The target was DNA protection during starvation protein 2 from Alphaproteobacteria.

Target sequence: MSTSQVLNIETPKVDPIKTGVSAEVREQLAKHLSVILAETYMLTVKSHLYHWNVVGPLFKSIHDLTEEHYENLFAATDDLAERIRALGHRAPVNVDEGKLNLTVSLPAGGMPNAFEMIEDLVRSHEMIAAEMRDMAAYAGDNSDPVTEDLLTQRITFHDKAAWMLRAVITE

Starting minibinder: SKSDEKNLKRLMEQMIVLAEMLGPDFMNSPSFQVALESMEEYAKSLNPEAYEAFQEFKEELEKIKNQ

Predicted complex (target, then binder):
Amino acid sequence: MSTSQVLNIETPKVDPIKTGVSAEVREQLAKHLSVILAETYMLTVKSHLYHWNVVGPLFKSIHDLTEEHYENLFAATDDLAERIRALGHRAPVNVDEGKLNLTVSLPAGGMPNAFEMIEDLVRSHEMIAAEMRDMAAYAGDNSDPVTEDLLTQRITFHDKAAWMLRAVITE
Amino acid sequence: SKSDEKNLKRLMEQMIVLAEMLGPDFMNSPSFQVALESMEEYAKSLNPEAYEAFQEFKEELEKIKNQ
């Protein structure tokens, strides 16, 4: 992807979208999906960083899980961006950082230890899944079963990821 | 290795997307800086070409920050 000058690409001026979803609903979906997209990127990057930095007796479990997870998360960024564009909006729409769930943010105080990595990742997966549940309900209530289905598939991944990660530290 | 260099390149691309989506306040955050420090350390450990690519990536980030 080129510099931000190139990223100032707008949606087409003609709106041929005839899906039965109003332009107002499509705009709200695109804004919320853009927040989810940013959070998915953050979790992708965070999973990647933990994959590189983990040490200690939990190394192999975390190293392997985070790799599987960042591969899935990265592929999902394409799916989310494409859905935003299918709704008639450029991807990404500018994201208000204040709308982000800070739990999915990158570590601020230096690289956490292995146990803290797991706790942080579990919280991150659970929080983004909760946001996705809210948006999936909104999409379903507004005649957009395609967005609802996409988010349901993402929730399935996040719930499993949280379960697998929690199992690593369960006594 | 070639897999490690590919993964570093992908992470740099992801960080560019995040910077473009979230803007200068995010780019100045402590969390963004921790990520950059980790990436630089990793790039140094790989080879001089990876470190040079990382330096070019930092220059691109500065362009984004100053828009």
């Amino acid at each position: 992807m080129s510099t931000s000058q190139v990223l100032n690409i707008e949606t087409p001026k003609v709106d041929p979208i005839k899906t039965g979803v109003s332009a107002e609903v499509r705009e709200q979906l695109a804004k919320h999906l853009s927040v989810i997209l940013a959070e998915t990127y953050m979790l992708t990057v965070k999973s990647h960083l933990y994959h590189w930095n983990v040490v200690g007796p939990l190394f192999k479990s975390i190293h392997d899980l985070t790799e599987e997870h960042y591969e899935n998360l990265f592929a999902a960024t394409d799916d989310l961006a494409e859905r935003i564009r299918a709704l008639g909006h450029r991807a990404p729409v500018n994201v208000d950082e204040g709308k982000l769930n800070l739990t999915v943010s990158l570590p601020a105080g230096g690289m956490p230890n292995a146990f803290e990595m797991i706790e942080d990742l579990v919280r991150s997966h659970e929080m983004i899944a909760a946001e996705m549940r809210d948006m999936a309900a909104y999409a379903g209530d507004n005649s957009d079963p395609v967005t609802e289905d996409l988010l349901t598939q993402r929730i399935t991944f996040h719930d499993k990821a949280a379960w697998m990660l929690r199992a690593v530290i369960t006594e | 290795s070639k897999s490690d260099e590919k993964n570093l390149k992908r992470l740099m691309e992801q960080m560019i997307v995040l910077a473009e989506m979230l803007g200068p306040d995010f780019m100045n955050s402590p969390s963004f800086q921790v990520a950059l420090e980790s990436m630089e350390e990793y790039a140094k450990s790989l080879n001089p070409e990876a470190y040079e690519a990382f330096q070019e990536f930092k220059e691109e980030l500065e362009k984004i920050k100053n828009q």

All structures and binding effects described here were predicted, not measured, and may be mistaken.

## Mutant 1

L18V+L22M+S31V+Y42L was predicted to impair binding severely, so the starting design remained the current lead. Binder L18 had rested on target Y41 and M42, L22 on V95 and L100, S31 on L106, and Y42 on W52. The mutant could not be placed reliably on the target, and no single mutation could be blamed.

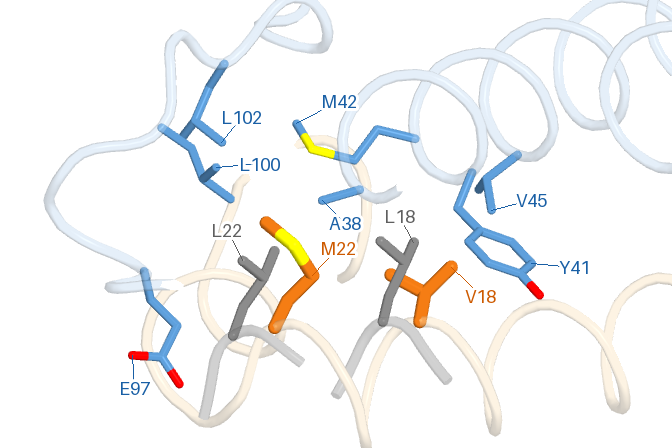
L22M and L18V near target Y41, M42 and L100, with old side chains in gray, new ones in orange and target residues in blue. Only one of the repeated predictions is pictured each time, with dashes for its possible hydrogen bonds; the text goes by what most predictions agree on, which may be fewer bonds.

## Mutant 2

M15S had a strongly negative predicted effect. Methionine had packed against target V45, which the short, polar serine hardly reached. The binder shifted, its L8 losing target W52 and its V34 losing A108. A hydrophobic side chain at position 15 probably helped seat the first helix.

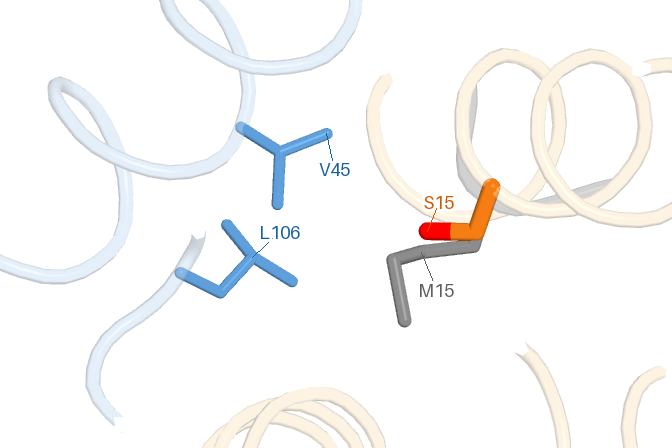
M15S beside target V45 and L106.

## Mutant 3

Q14R was expected to hurt badly. Arginine kept glutamine's contacts with target Y41 and F74, reached T44 and hydrogen-bonded to H48, while binder R10 lost target F74. The added contacts did not explain the result, though burying a charge among aromatic rings may have been costly.

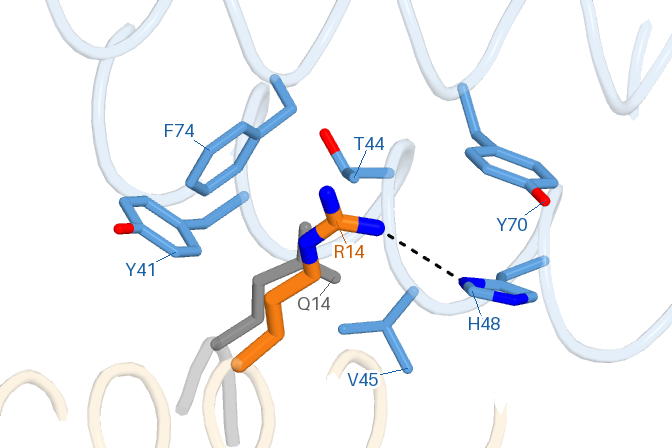
Q14R among target Y41, T44, H48 and F74.

## Mutant 4

For N7M+R10E+L18I+L22H, the predicted effect was strongly negative. Binder E10 lost arginine's salt bridge to target E71 and its packing on F74, and binder H22 exchanged target V95 for A38. Binder M7 settled on target H48, and I18 added V45. Putting an acid near target E71 was a plausible cause, but was not tested alone.

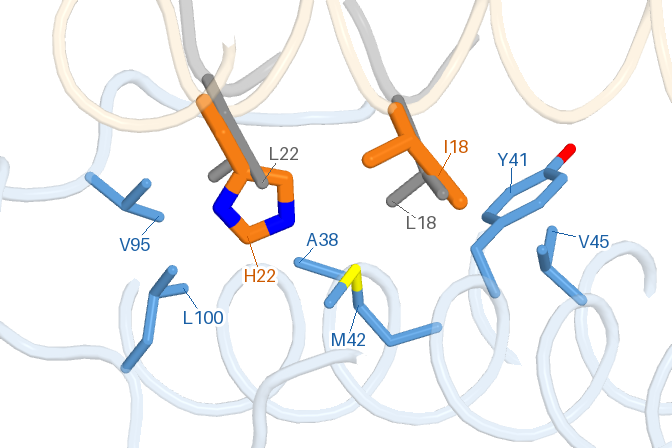
L22H and L18I with target A38, M42, V45, V95 and L100.

## Mutant 5

Q14I was predicted to improve binding, and this mutant became the current lead. From the binder's first helix, isoleucine retained target Y41 and F74 and added T44 and V45. Binder V17 gained target P92 and L18 gained A38, although L8 lost W52. This largely nonpolar patch seemed to suit a branched hydrocarbon better than glutamine or arginine.

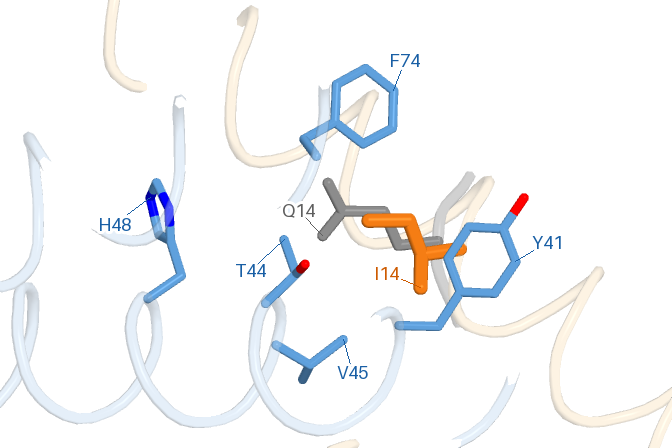
Q14I among target Y41, T44, V45 and F74.

## Mutant 6

I14M+L18R+E20Q+F26L was expected to hurt greatly relative to the new lead. Binder I14 and L18 had both packed on target Y41, F26 had met M42 and E97, and E20 had grazed N94. No dependable binding arrangement emerged for the mutant. A charge at the hydrophobic position 18 was one suspect.

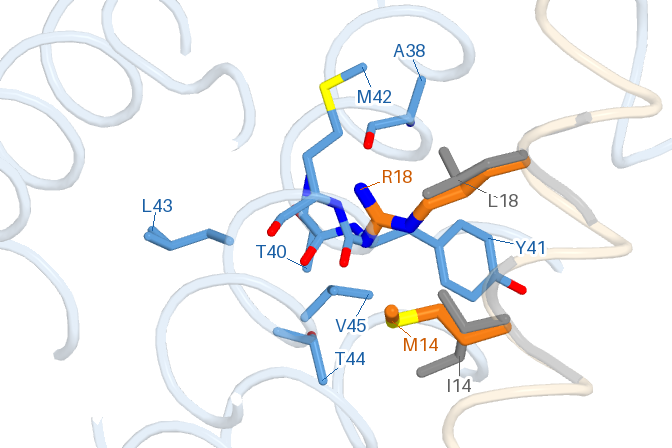
I14M and L18R, overlaid on the current lead's pose, near target A38, Y41, M42 and V45.

## Mutant 7

L18V alone had a negative predicted effect. Valine still touched target Y41 and M42 but no longer reached A38. Binder V17 also lost target P92, and binder M21 lost its backbone hydrogen bond to target V95. Leucine's extra length may have helped position this end of the helix against the target's loop.

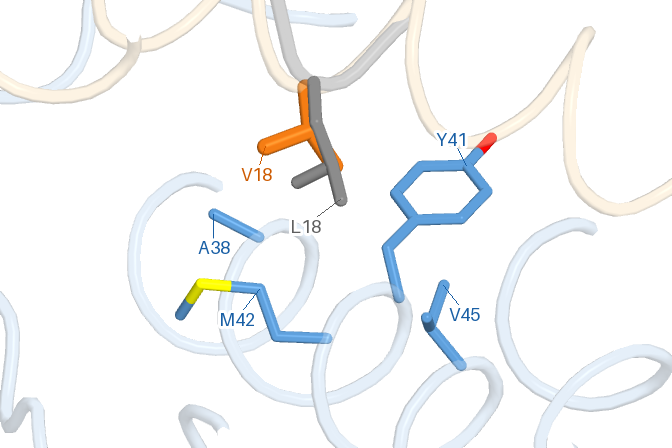
L18V facing target A38, Y41 and M42.

## Mutant 8

V17Y+L22V+D25M+A35Y was predicted to impair binding sharply. Binder Y17 gave up target P92, and V22 gave up V95. Binder M25 packed on target E97, and Y35 on V45, L49 and L106, where the old residues had made only glancing contact. Lost loop packing or crowding at position 35 could have been responsible.

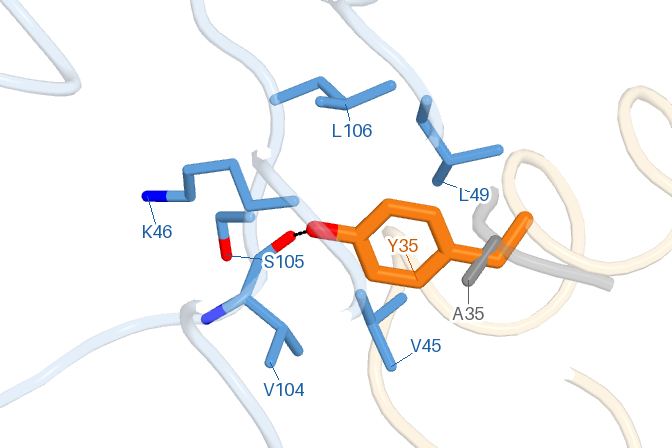
A35Y beside target V45, L49 and L106.

## Mutant 9

S3K left predicted binding essentially unchanged and was not kept. Serine, near the start of the binder's first helix, had no stable partner, whereas lysine formed a salt bridge with target E67. Such pairs often yield little at an interface's edge, where water competes for both charges.

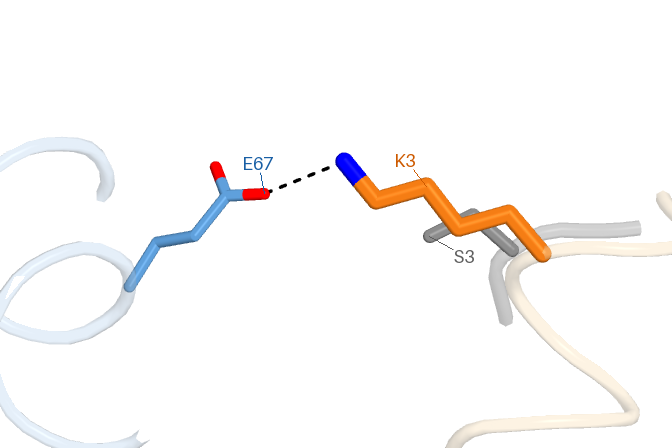
S3K with target E67.

## Mutant 10

The predicted effect of L18Y was strongly negative. Tyrosine kept leucine's packing partners and hydrogen-bonded to the backbone of target A38 and M42. However, binder I14 lost target T44, M15 lost V45, and V17 lost Y41. The ring was probably too bulky to let its neighbors sit closely.

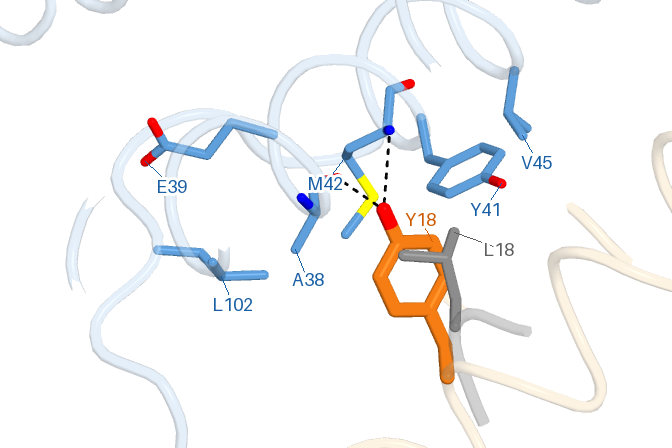
L18Y facing target A38, Y41 and M42.

## Mutant 11

A35Q was expected to hurt severely. Alanine, in the binder's third helix, had only brushed target L49 and L106, while glutamine packed on V45 and L106. Elsewhere, the hydrogen bonds from binder N7 to target Y70 and binder M21 to target V95 disappeared, suggesting that added bulk here disturbed the first helix.

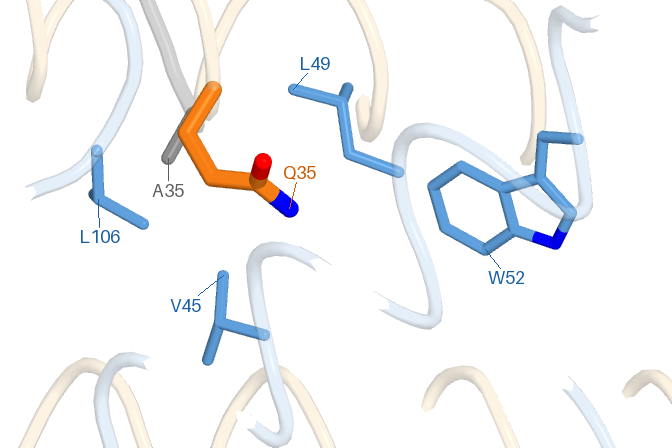
A35Q near target V45, L49 and L106.

## Mutant 12

Y42W had a neutral predicted effect, and the current lead stood. Both side chains lay against target W52 from the binder's third helix. The larger ring found no new partner, so tyrosine apparently supplied enough aromatic surface already.

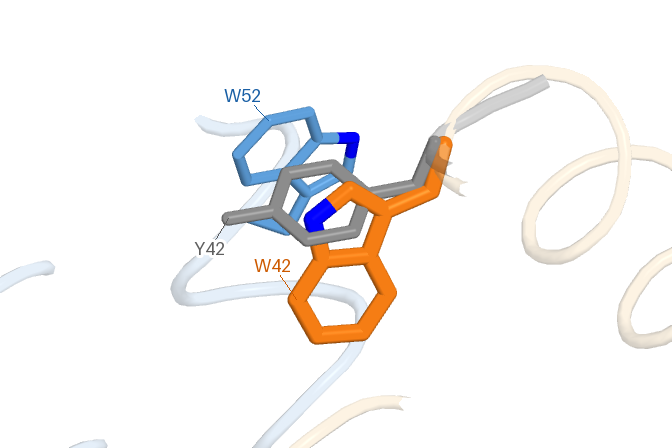
Y42W next to target W52.

## Mutant 13

Together, M15F+E20T+L22Y+Y42L were predicted to impair binding greatly. Binder F15 and L42 preserved contact with target V45 and W52, respectively, but T20 lost a faint contact with N94, and Y22 traded V95 for A38 and L102. Binder M21 also lost its backbone bond to target V95, so a poorer fit along that loop may have contributed.

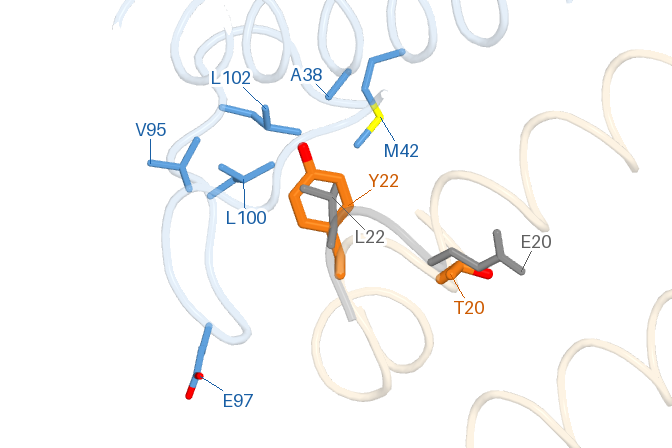
L22Y and E20T near target A38, V95, L100 and L102.

## Mutant 14

D25G was expected neither to help nor to hurt, and was set aside. Like aspartate, glycine in the binder's second helix scarcely met target E97. Binder S38 gained target L49 while N7 lost its hydrogen bond to Y70. The side chain at position 25 appeared to contribute little.

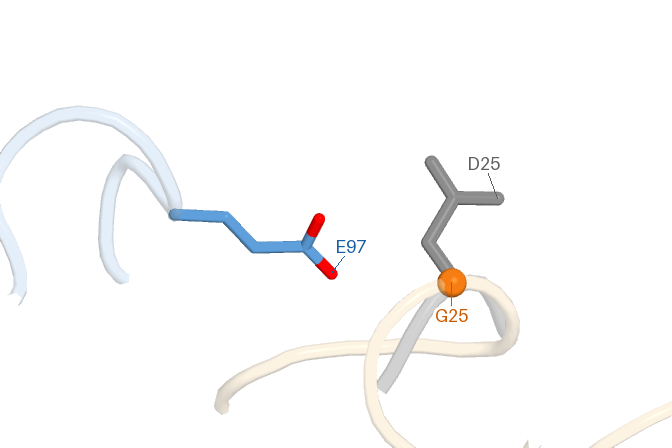
D25G near target E97.

## Mutant 15

R10F+L18V+S38M+M39A had a large negative predicted effect. Binder M38 replaced a hydrogen bond to target N53 with broad packing that included L49, Y50 and M111. Meanwhile, binder F10 lost the salt bridge to target E71, V18 kept only Y41, and A39 hardly reached W52. L18V had been unfavorable alone, but less so, suggesting further harm from the rest.

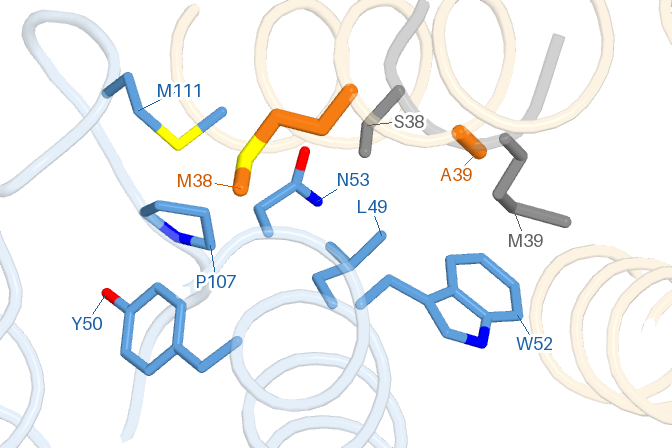
S38M and M39A with target L49, Y50, W52, N53 and M111.

## Mutant 16

V17D made no appreciable difference to predicted binding and was not adopted. Aspartate lost valine's contact with target P92 but stayed against Y41 and hydrogen-bonded to it. The new bond may have offset the lost packing.

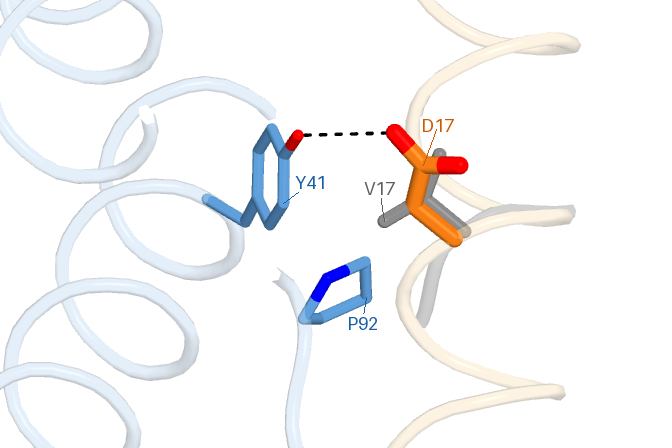
V17D beside target Y41 and P92.

## Mutant 17

R10Y was predicted to impair binding severely. Tyrosine preserved packing on target F74 but could not replace the salt bridge to E71, and binder V17 lost target P92. Since V17D had shed that same proline contact without penalty, the missing positive charge was the likelier cause.

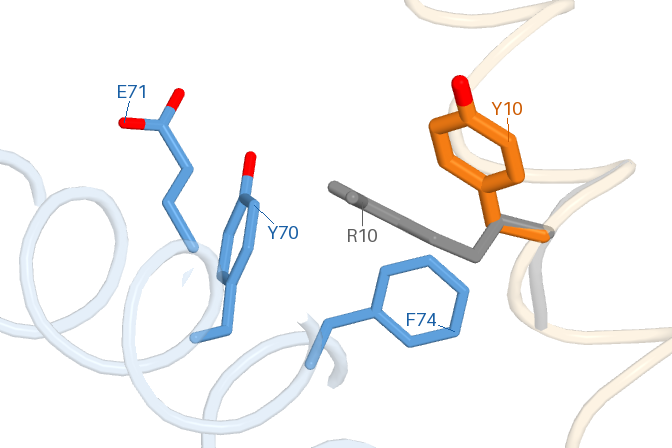
R10Y with target Y70, E71 and F74.

## Mutant 18

N7Q+L11Y+A35E+Y42R was expected to hurt greatly. Binder Q7 still hydrogen-bonded to target Y70, Y11 and R42 kept their predecessors' partners, and E35 pressed on target L49 and L106. Yet contacts with target loop residues P92, V95 and A108 vanished. Extra bulk at binder position 35 was a likely contributor, as with A35Q.

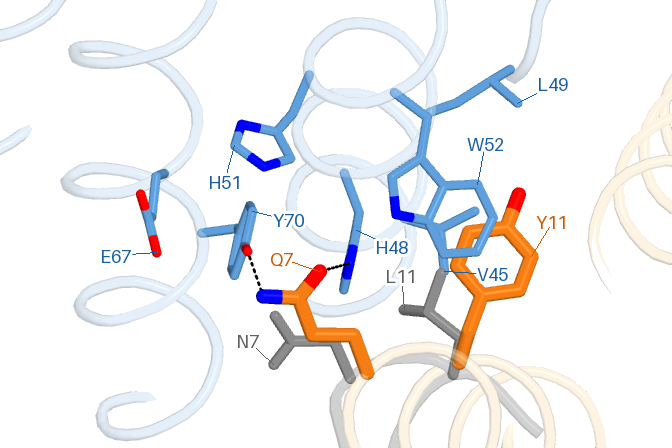
L11Y and N7Q among target V45, H48, W52 and Y70.

## Mutant 19

S3K+N7D+L11V+V34N had a positive predicted effect and became the current lead. Binder K3 paired with target E67 and joined D7 in hydrogen bonding to target Y70, although D7 lay near the like charge of target E71. Binder V11 kept leucine's contacts with target V45, H48 and W52. Binder N34 replaced loop packing with hydrogen bonds to the backbone of target A108 and G109, a natural role for an amide. S3K alone had been neutral, and no one mutation could be credited.

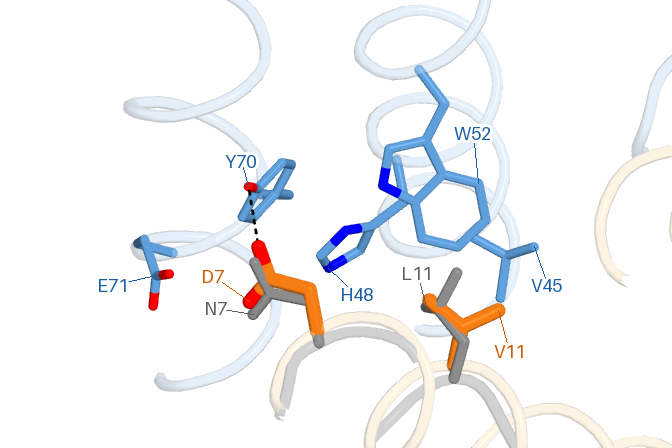
N7D and L11V among target V45, H48, W52, Y70 and E71.

## What the predictions favored

The best design carried S3K+N7D+L11V+Q14I+V34N. Its interface was modelled with confidence, and it was predicted to bind far better than the start.

Final sequence: SKKDEKDLKRVMEIMIVLAEMLGPDFMNSPSFQNALESMEEYAKSLNPEAYEAFQEFKEELEKIKNQ

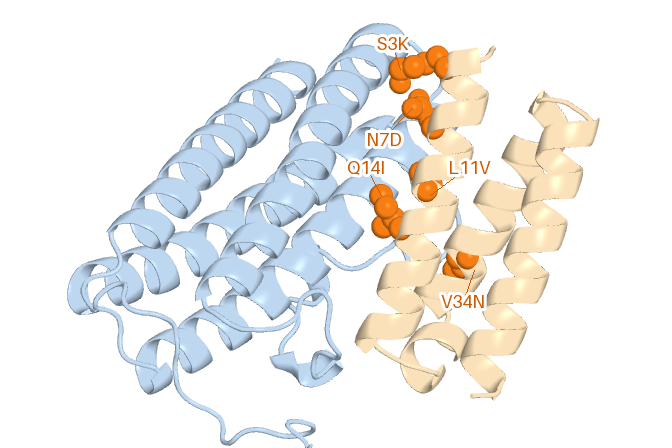
The final complex, with the target in pale blue, the binder in pale orange and side chains changed from the start as orange spheres.

The predictions favored a closely fitted hydrophobic face on the binder's first helix: isoleucine at 14 against target Y41, T44, V45 and F74, methionine at 15 on V45, and leucine at 18 on A38, Y41 and M42. Flanking it, binder R10 supplied a positive charge for target E71, while M21 and L22 held the target loop around V95. Binder position 42 accepted tyrosine or tryptophan against target W52, and K3, D7, V11 and N34 were favored only as a group.

The predictions argued against arginine at binder position 14, serine at 15, a smaller or much bulkier residue at 18, losing the positive charge at 10, and enlarging A35. New contacts were rarely favored when they came at the expense of the first helix's fit.